# Single edits to a minibinder against a putative pre-16S rRNA nuclease

The target was a bacterial putative pre-16S rRNA nuclease.

Target sequence: MRIAALDVGEARIGVAVSDELGITAQGVGVVRRVGGRRDVEALAALLAPYTPERLVVGLPLALSGSEGPQAAKVRRFAEQAAAHLGLPLEFWDERLTTVAAERALLEADVRRRRRREVIDQVAATLILQGYLAARRP

Starting binder sequence: DLENYTEEEINALRKDLPHSKRIYEKQVQEIESDDGGELTEHDLEVLALMRRIFKKQARILIDIIEAYENQ

Folding the sequences together gives this model.
């Protein structure tokens, strides 16, 4: 089973996919958001070569575990994307994805466009790695 | 459980390692090809994280393939 994972931000969406057996995770691109249906269509185009069978979306929960406005926006986008793609949707608690230091490193101030795109893909990769690790016995 | 995978599945995993390496190397080049000058300390830490991610996945693949081959 190939699985896709998203790191949904306000400006960009980092995208990772697994291998066909759901063992490893790799970043495959970034969608630069322009709003509305066009974001979901761009995501579908990016994922088309991989034909994933499941969509995993990281939720940016507060340390308390509550959903703030950002998590609500992420949830809304994920539901629209999953419906458009015709895929089962699972949410992944981003607090479980990586040690706190690795996530903090990725969230540091990044001014260069190329670095931001790689970092977004790495963040999506970490989400997918955490998801796949939790499913292995 | 020595036969969790078919030979065809193992062959697919054997191809995943060089593919994953190519993606990792391309991302490293995207960071290193920035014309903004020298790599900062933050850049070096991101590159180290990327290397750990790649090596962790390579270890998983190698362990699966070797377990299959040692049956």
């Amino acid at each position: 089973m190939r699985i896709a994972a998203l790191d949904v931000g306000e400006a960009r969406i980092g995208v990772a996919v697994s291998d066909e057996l759901g063992i490893t995770a790799q970043g495959v691109g970034v969608v630069r958001r322009v709003g509305g249906r066009r974001d979901v269509e761009a995501l579908a185009a990016l994922l088309a070569p991989y034909t994933p069978e499941r969509l995993v979306v990281g939720l940016p929960l507060a340390l308390s575990g509550s959903e703030g406005p950002q998590a609500a926006k992420v949830r809304r986008f994920a539901e629209q994307a999953a419906a458009h793609l015709g895929l089962p949707l699972e949410f992944w608690d981003e607090r479980l994805t990586t040690v706190a230091a690795e996530r903090a490193l990725l969230e540091a101030d990044v001014r260069r466009r190329r670095r931001r795109e790689v970092i977004d893909q790495v963040a999506a990769t970490l989400i997918l790695q955490g998801y796949l690790a939790a499913r292995r016995p | 459980d020595l036969e969790n995978y078919t030979e065809e599945e193992i062959n697919a995993l054997r191809k995943d390692l060089p593919h994953s390496k190519r993606i990792y190397e391309k991302q490293v080049q995207e960071i290193e090809s920035d014309d903004g000058g020298e790599l900062t300390e933050h850049d070096l830490e991101v590159l180290a994280l990327m290397r750990r991610i790649f090596k962790k996945q390579a270890r998983i693949l190698i362990d699966i393939i070797e377990a299959y081959e040692n049956q």

All structures and binding outcomes described here came from computational prediction, and none was measured.

## Step 1: Leu61Ile

Leu61, which lay against target Thr24 from the binder's second helix, was replaced by isoleucine. The edit was predicted to be tolerated, and the starting design remained the running best. Ile61 also reached Thr24, suggesting that either isomer could supply this nonpolar contact.

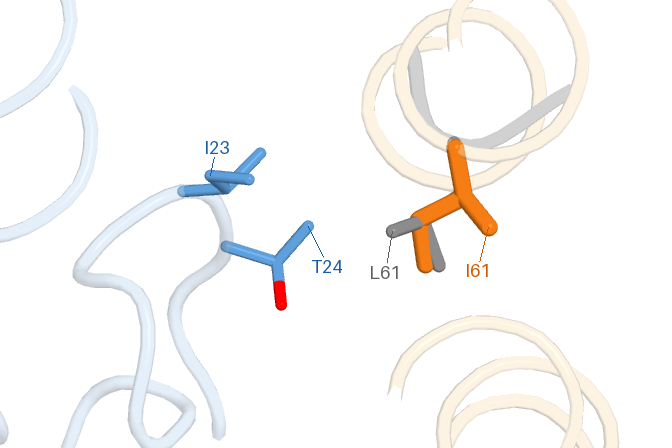
Leu61Ile is shown with the old side chain in gray, the new one in orange, and target Ile23 and Thr24 in blue. Throughout, dashed lines are the polar contacts of just the one model drawn; the description keeps to bonds found in a majority of the models.

## Step 2: Ser33Asp

In the loop between the binder's helices, Ser33 formed a hydrogen bond with target Arg114. Changing it to aspartate left predicted affinity about the same, and the edit was not kept. Despite its complementary charge, Asp33 found no lasting partner on the target, so the serine's hydrogen bond appeared dispensable.

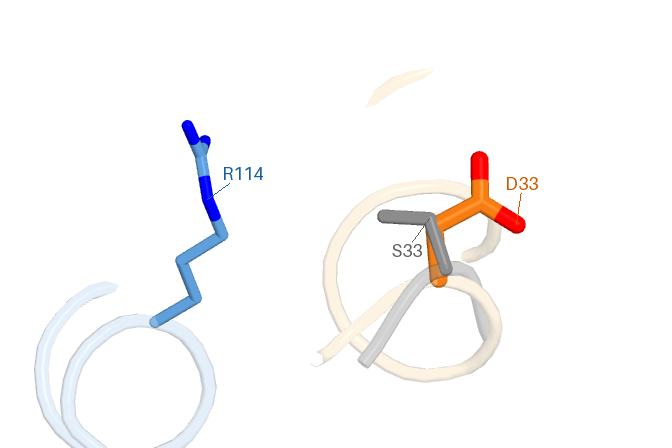
Ser33Asp is shown with target Arg114.

## Step 3: Glu9Leu

Glu9, a first-helix residue resting against target Leu21, was changed to leucine. This was predicted to weaken binding and was discarded. Leu9 still met Leu21, while elsewhere binder His42 gained a hydrogen bond to target Arg115 and binder Gly36 lost its backbone bond to target Arg112. The local contacts did not explain the result.

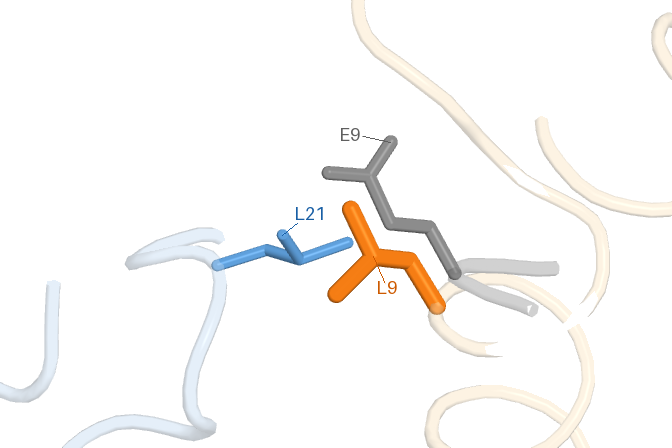
Glu9Leu is shown beside target Leu21.

## Step 4: Ser33Ala

Alanine replaced loop residue Ser33, the hydrogen-bond partner of target Arg114. No appreciable change in binding was predicted, and the starting design stayed in place. Ala33 only grazed Arg114, again implying that the bond contributed little, perhaps because water competes well for such interactions.

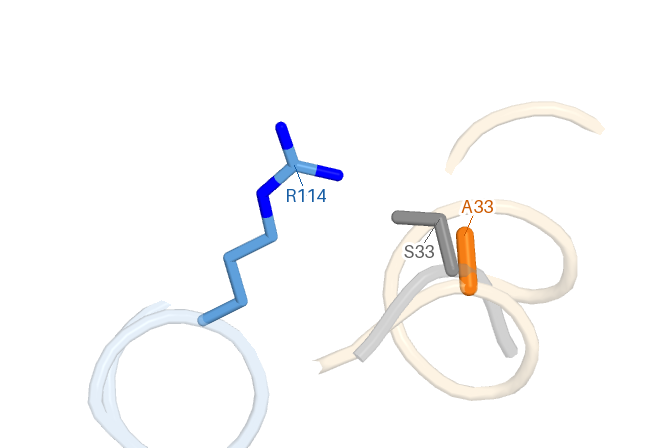
Ser33Ala is drawn with target Arg114.

## Step 5: Ile31Glu

Near the end of the first helix, Ile31 made a hydrophobic contact with target Val118. Its replacement by glutamate was expected to reduce affinity and was not retained.

Glu31 had no stable contact, and the binder shifted on the target. Binder Leu13 and Asp16 settled against target Asp19, and Asp16 formed a salt bridge with target Arg2, but binder Gly36 and His42 lost their hydrogen bonds to target Arg112 and Leu105. A carboxylate is costly to strip of water, which probably made it a poor neighbor for valine.

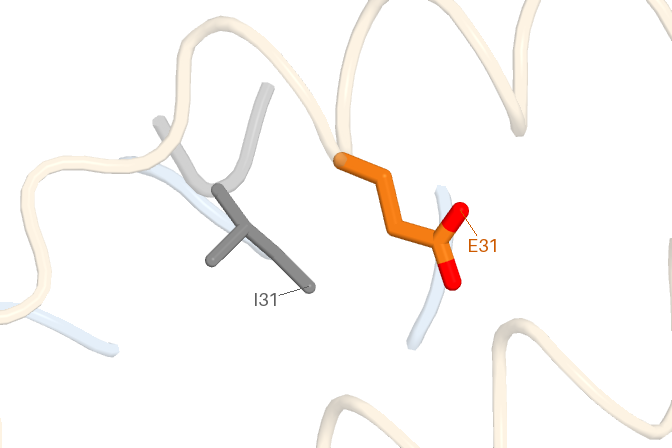
Ile31Glu is shown with the previous binder superimposed on the new pose.

## Step 6: Glu45Ala

Glu45, which leaned on target Leu105 from the second helix, was shortened to alanine. The edit was predicted to be advantageous, and this variant became the running best. Ala45 kept the Leu105 contact, and no new interaction accounted for the gain. Alanine's strong preference for helices may have helped in this background.

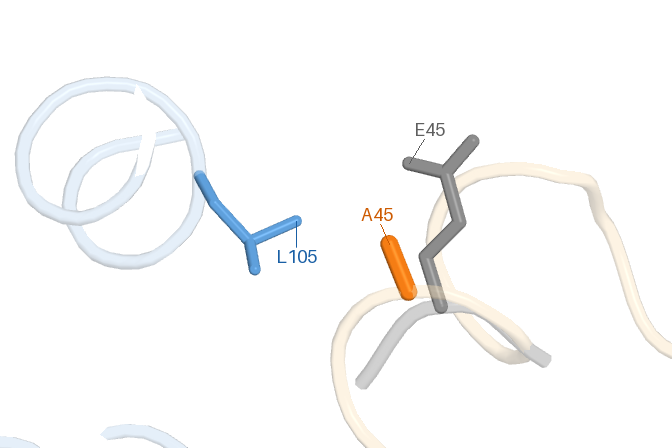
Glu45Ala is shown next to target Leu105.

## Step 7: Asp16Lys

On the Glu45Ala design, lysine replaced first-helix Asp16, which sat near the similarly charged target Asp19. The result was a large predicted loss, and aspartate was retained.

Lys16 lay against target Asp19 and Thr24, and binder Asp34 gained a salt bridge to target Arg115. However, hydrogen bonds from binder Ser20 and Gln57 to target Gln26 and Gln129, respectively, disappeared. The longer, positive side chain may have disturbed this polar region or been repelled by target Arg2, outweighing any relief from removing the like-charge pair.

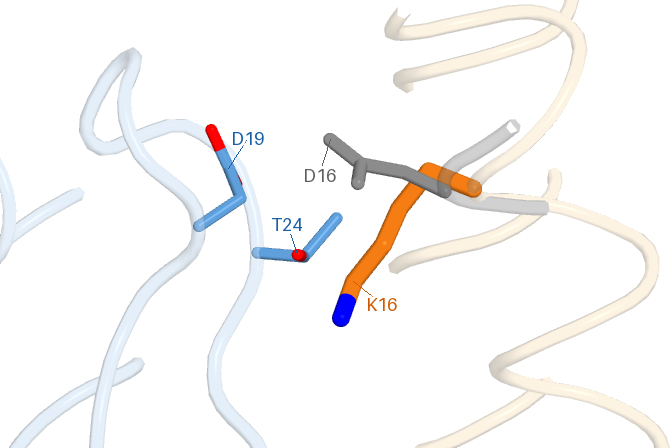
Asp16Lys is shown with target Asp19 and Thr24.

## Step 8: Ala45Ser

Ala45, in contact with target Leu105, was exchanged for serine. Binding was predicted to weaken, so alanine stayed. Ser45 still touched Leu105, but binder Val46 moved from target Leu105 to Leu106, and binder Arg52 lost its salt bridge with target Glu102. New contacts, including a hydrogen bond from binder Gln27 to target Gln121, apparently did not compensate. Serine favors helices less than alanine or glutamate does and may have unsettled the second helix.

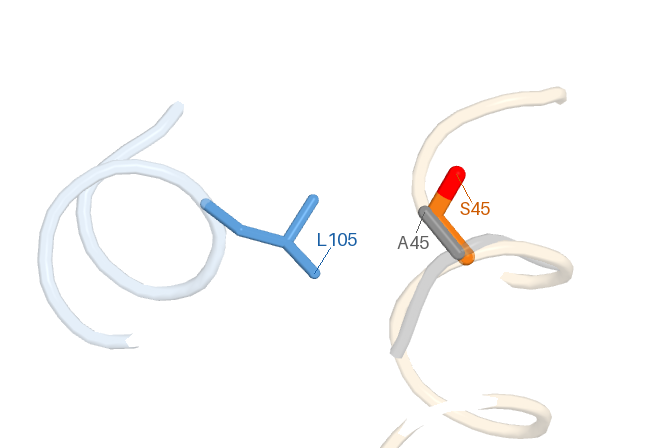
Ala45Ser is drawn beside target Leu105.

## Step 9: His42Asn

Early in the second helix, His42 hydrogen-bonded to the backbone of target Leu105 and nestled against that residue and target Ala108. Asparagine at this position was predicted to be damaging and was not adopted. Asn42 made only glancing contact with target Leu105, Ala108 and Asp109. The smaller amide probably lacked the reach to reproduce the ring's hydrogen bond and close fit.

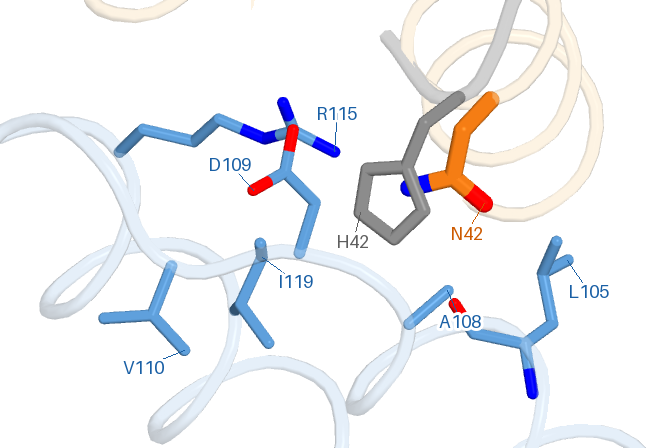
His42Asn is shown among target Leu105, Ala108, Asp109, Val110, Arg115 and Ile119.

## Step 10: Glu38Pro

Proline was substituted for Glu38, a loop residue that only brushed target Arg115. The edit was expected to enhance affinity and joined Glu45Ala in the running best. The backbones of both Pro38 and its neighbor Gly37 now formed hydrogen bonds with Arg115. Proline restricts backbone rotation and may have held the loop with its carbonyl groups facing the arginine.

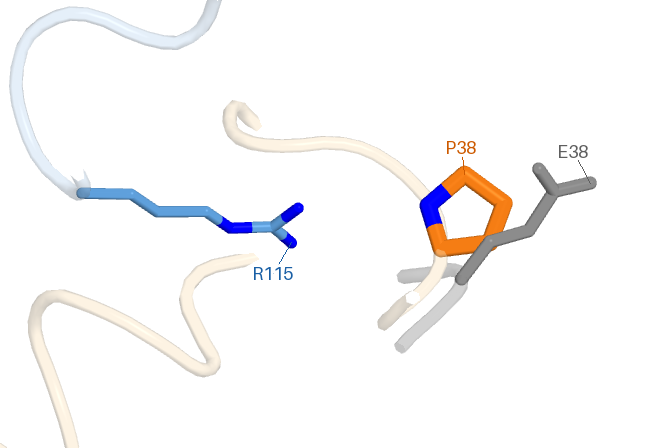
Glu38Pro is shown with target Arg115.

## Step 11: His42Phe

His42, still touching target Leu105 and Ala108 and bonded to the Leu105 backbone, was changed to phenylalanine. This was predicted to weaken binding severely, and the edit was dropped.

Phe42 contacted target Leu105, Leu106 and Ile119, but its ring could not form the hydrogen bond. In the binder's loop, Gly36 and Pro38 lost backbone bonds to target Arg115, which gained a salt bridge with binder Asp34. Together with His42Asn, this suggested that the site favored histidine's combination of ring shape and polarity.

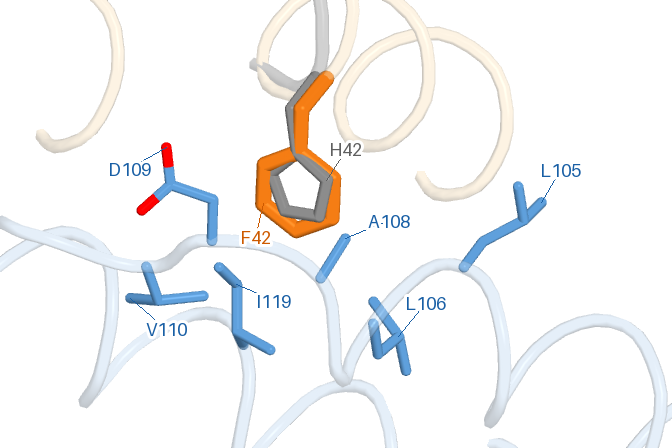
His42Phe is shown among target Leu105, Leu106, Ala108, Asp109, Val110 and Ile119.

## Step 12: Pro38Arg

Loop residue Pro38, whose backbone bonded to target Arg115, was replaced by arginine. A predicted loss followed, and proline was kept. Arg38 merely skimmed target Arg112, and both it and binder Ile31 lacked the earlier backbone bonds to Arg115. Greater loop flexibility was a plausible cause, possibly compounded by placing a positive charge near an arginine-rich surface.

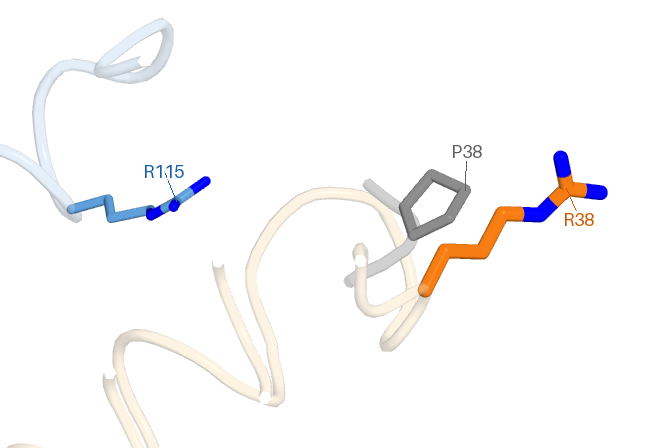
Pro38Arg is drawn with target Arg115.

## Step 13: Arg52Lys

Arg52 in the second helix formed a salt bridge with target Glu102. Substituting lysine was predicted to be neutral, leaving the running best unchanged. Lys52 preserved the bridge, so the positive charge seemed to matter more than the group carrying it.

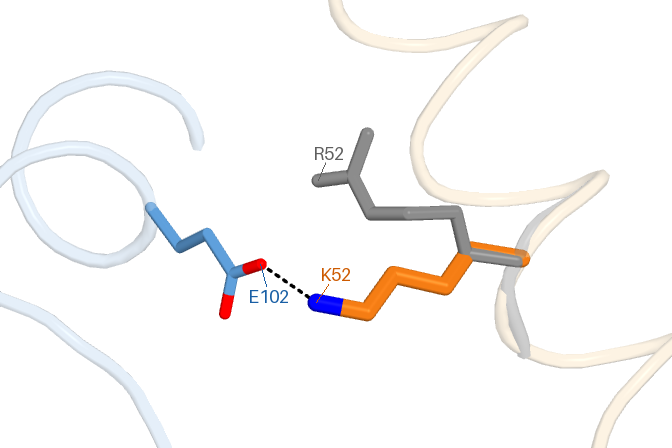
Arg52Lys is shown with target Glu102.

## Step 14: Gln57Asn

Further along the second helix, Gln57 touched target Thr24, Ala25 and Gln129, with hydrogen bonds to the Ala25 backbone and to Gln129. Shortening it to asparagine was predicted to strengthen binding, and the edit was carried forward.

Asn57 kept the Thr24 contact and the Ala25 bond but no longer reached Gln129. On the first helix, Ala12 and Leu13 gained contacts with target Glu20 and Asp19, and Asp16 formed a salt bridge with target Arg2. Nonpolar contacts with target Ile23, Leu106 and Leu126 were lost. The shorter amide may have let the binder sit closer to the target's Asp19 region, although the contribution of each change could not be separated.

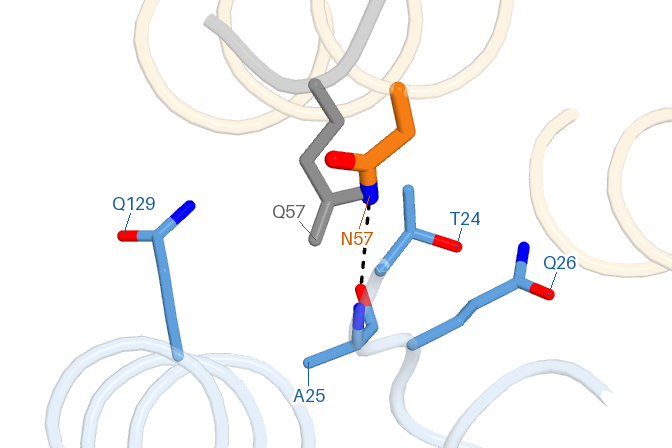
Gln57Asn is shown with target Thr24, Ala25, Gln26 and Gln129.

## Step 15: Glu30Asp

Glu30, which in the running best formed a salt bridge from the first helix to target Arg114, was changed to aspartate. The edit was predicted to be tolerated but offered no advantage and was not kept. Asp30 only lightly contacted target Arg114, Arg115 and Val118, while binder Ile53 gained a contact with target Thr125. The bridge may have been worth little, or the new contact may have offset its loss.

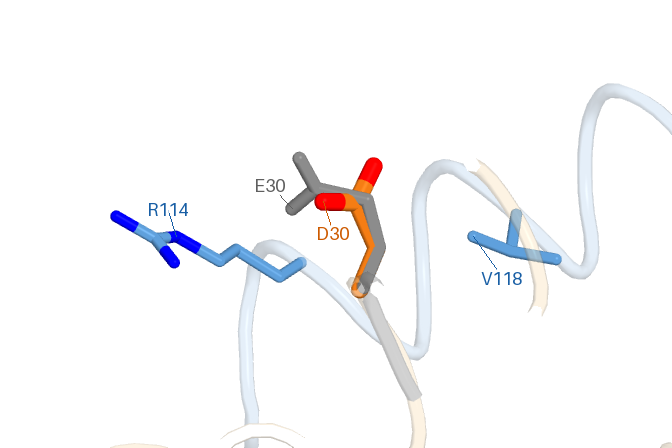
Glu30Asp is shown with target Arg114 and Val118.

## Step 16: Ala45Glu

Second-helix Ala45, still against target Leu105, was returned to the original glutamate. Predicted affinity was essentially unchanged, and the running best retained alanine. Glu45 maintained the Leu105 contact. Alanine's earlier advantage was thus not reproduced once Pro38 and Asn57 were present, suggesting that it depended on the surrounding sequence.

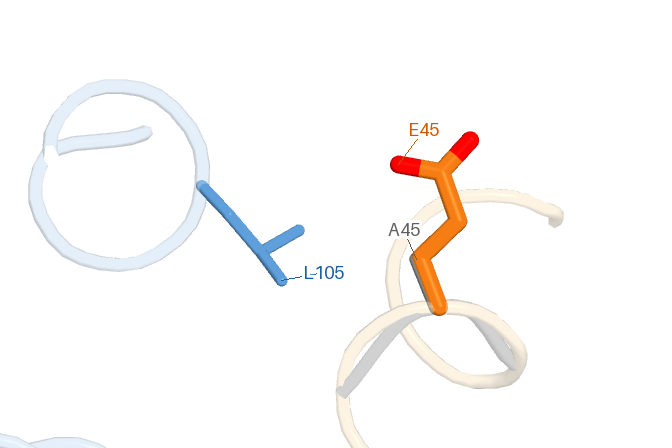
Ala45Glu is drawn next to target Leu105.

## Glu38Pro/Glu45Ala/Gln57Asn

The best design overall carried Glu38Pro/Glu45Ala/Gln57Asn. It showed a large predicted gain over the starting binder, and its interface was modelled with confidence.

Final binder sequence: DLENYTEEEINALRKDLPHSKRIYEKQVQEIESDDGGPLTEHDLAVLALMRRIFKKNARILIDIIEAYENQ

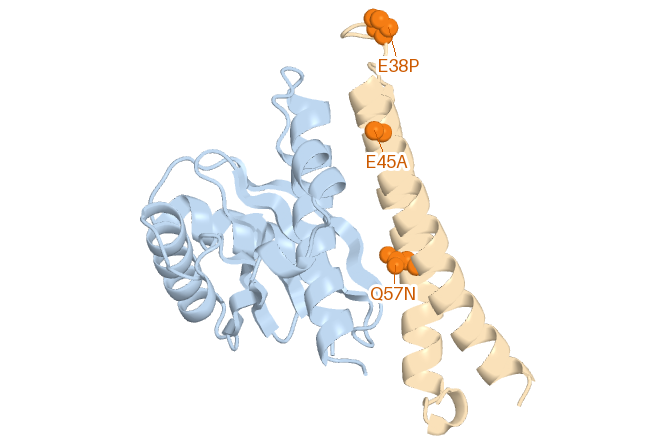
The final complex is shown with the target in pale blue, the binder in pale orange and the Glu38Pro/Glu45Ala/Gln57Asn side chains as orange spheres.

The predictions favored a nonpolar core, with binder Ile31, Val46, Leu49 and Met50 covering target Leu105, Val118, Ile119 and Val122, although only Ile31 among these was edited. Beside that core, they favored histidine at binder position 42 to bond with the target backbone, and proline at 38 in a loop offering backbone carbonyls to target Arg115. A helix-forming residue suited position 45, and the shorter amide at 57 suited the target's Ala25 backbone. Aspartate was preferred to lysine at binder position 16, where it ultimately paired with target Arg2, and either arginine or lysine served at 52. Binder positions 30, 33 and 61 accepted the modest changes tried.

The predictions argued against a carboxylate at binder position 31, a positive charge at 16 or 38, serine at 45, leucine at 9, and replacements for His42 that kept only its polarity or only a ring.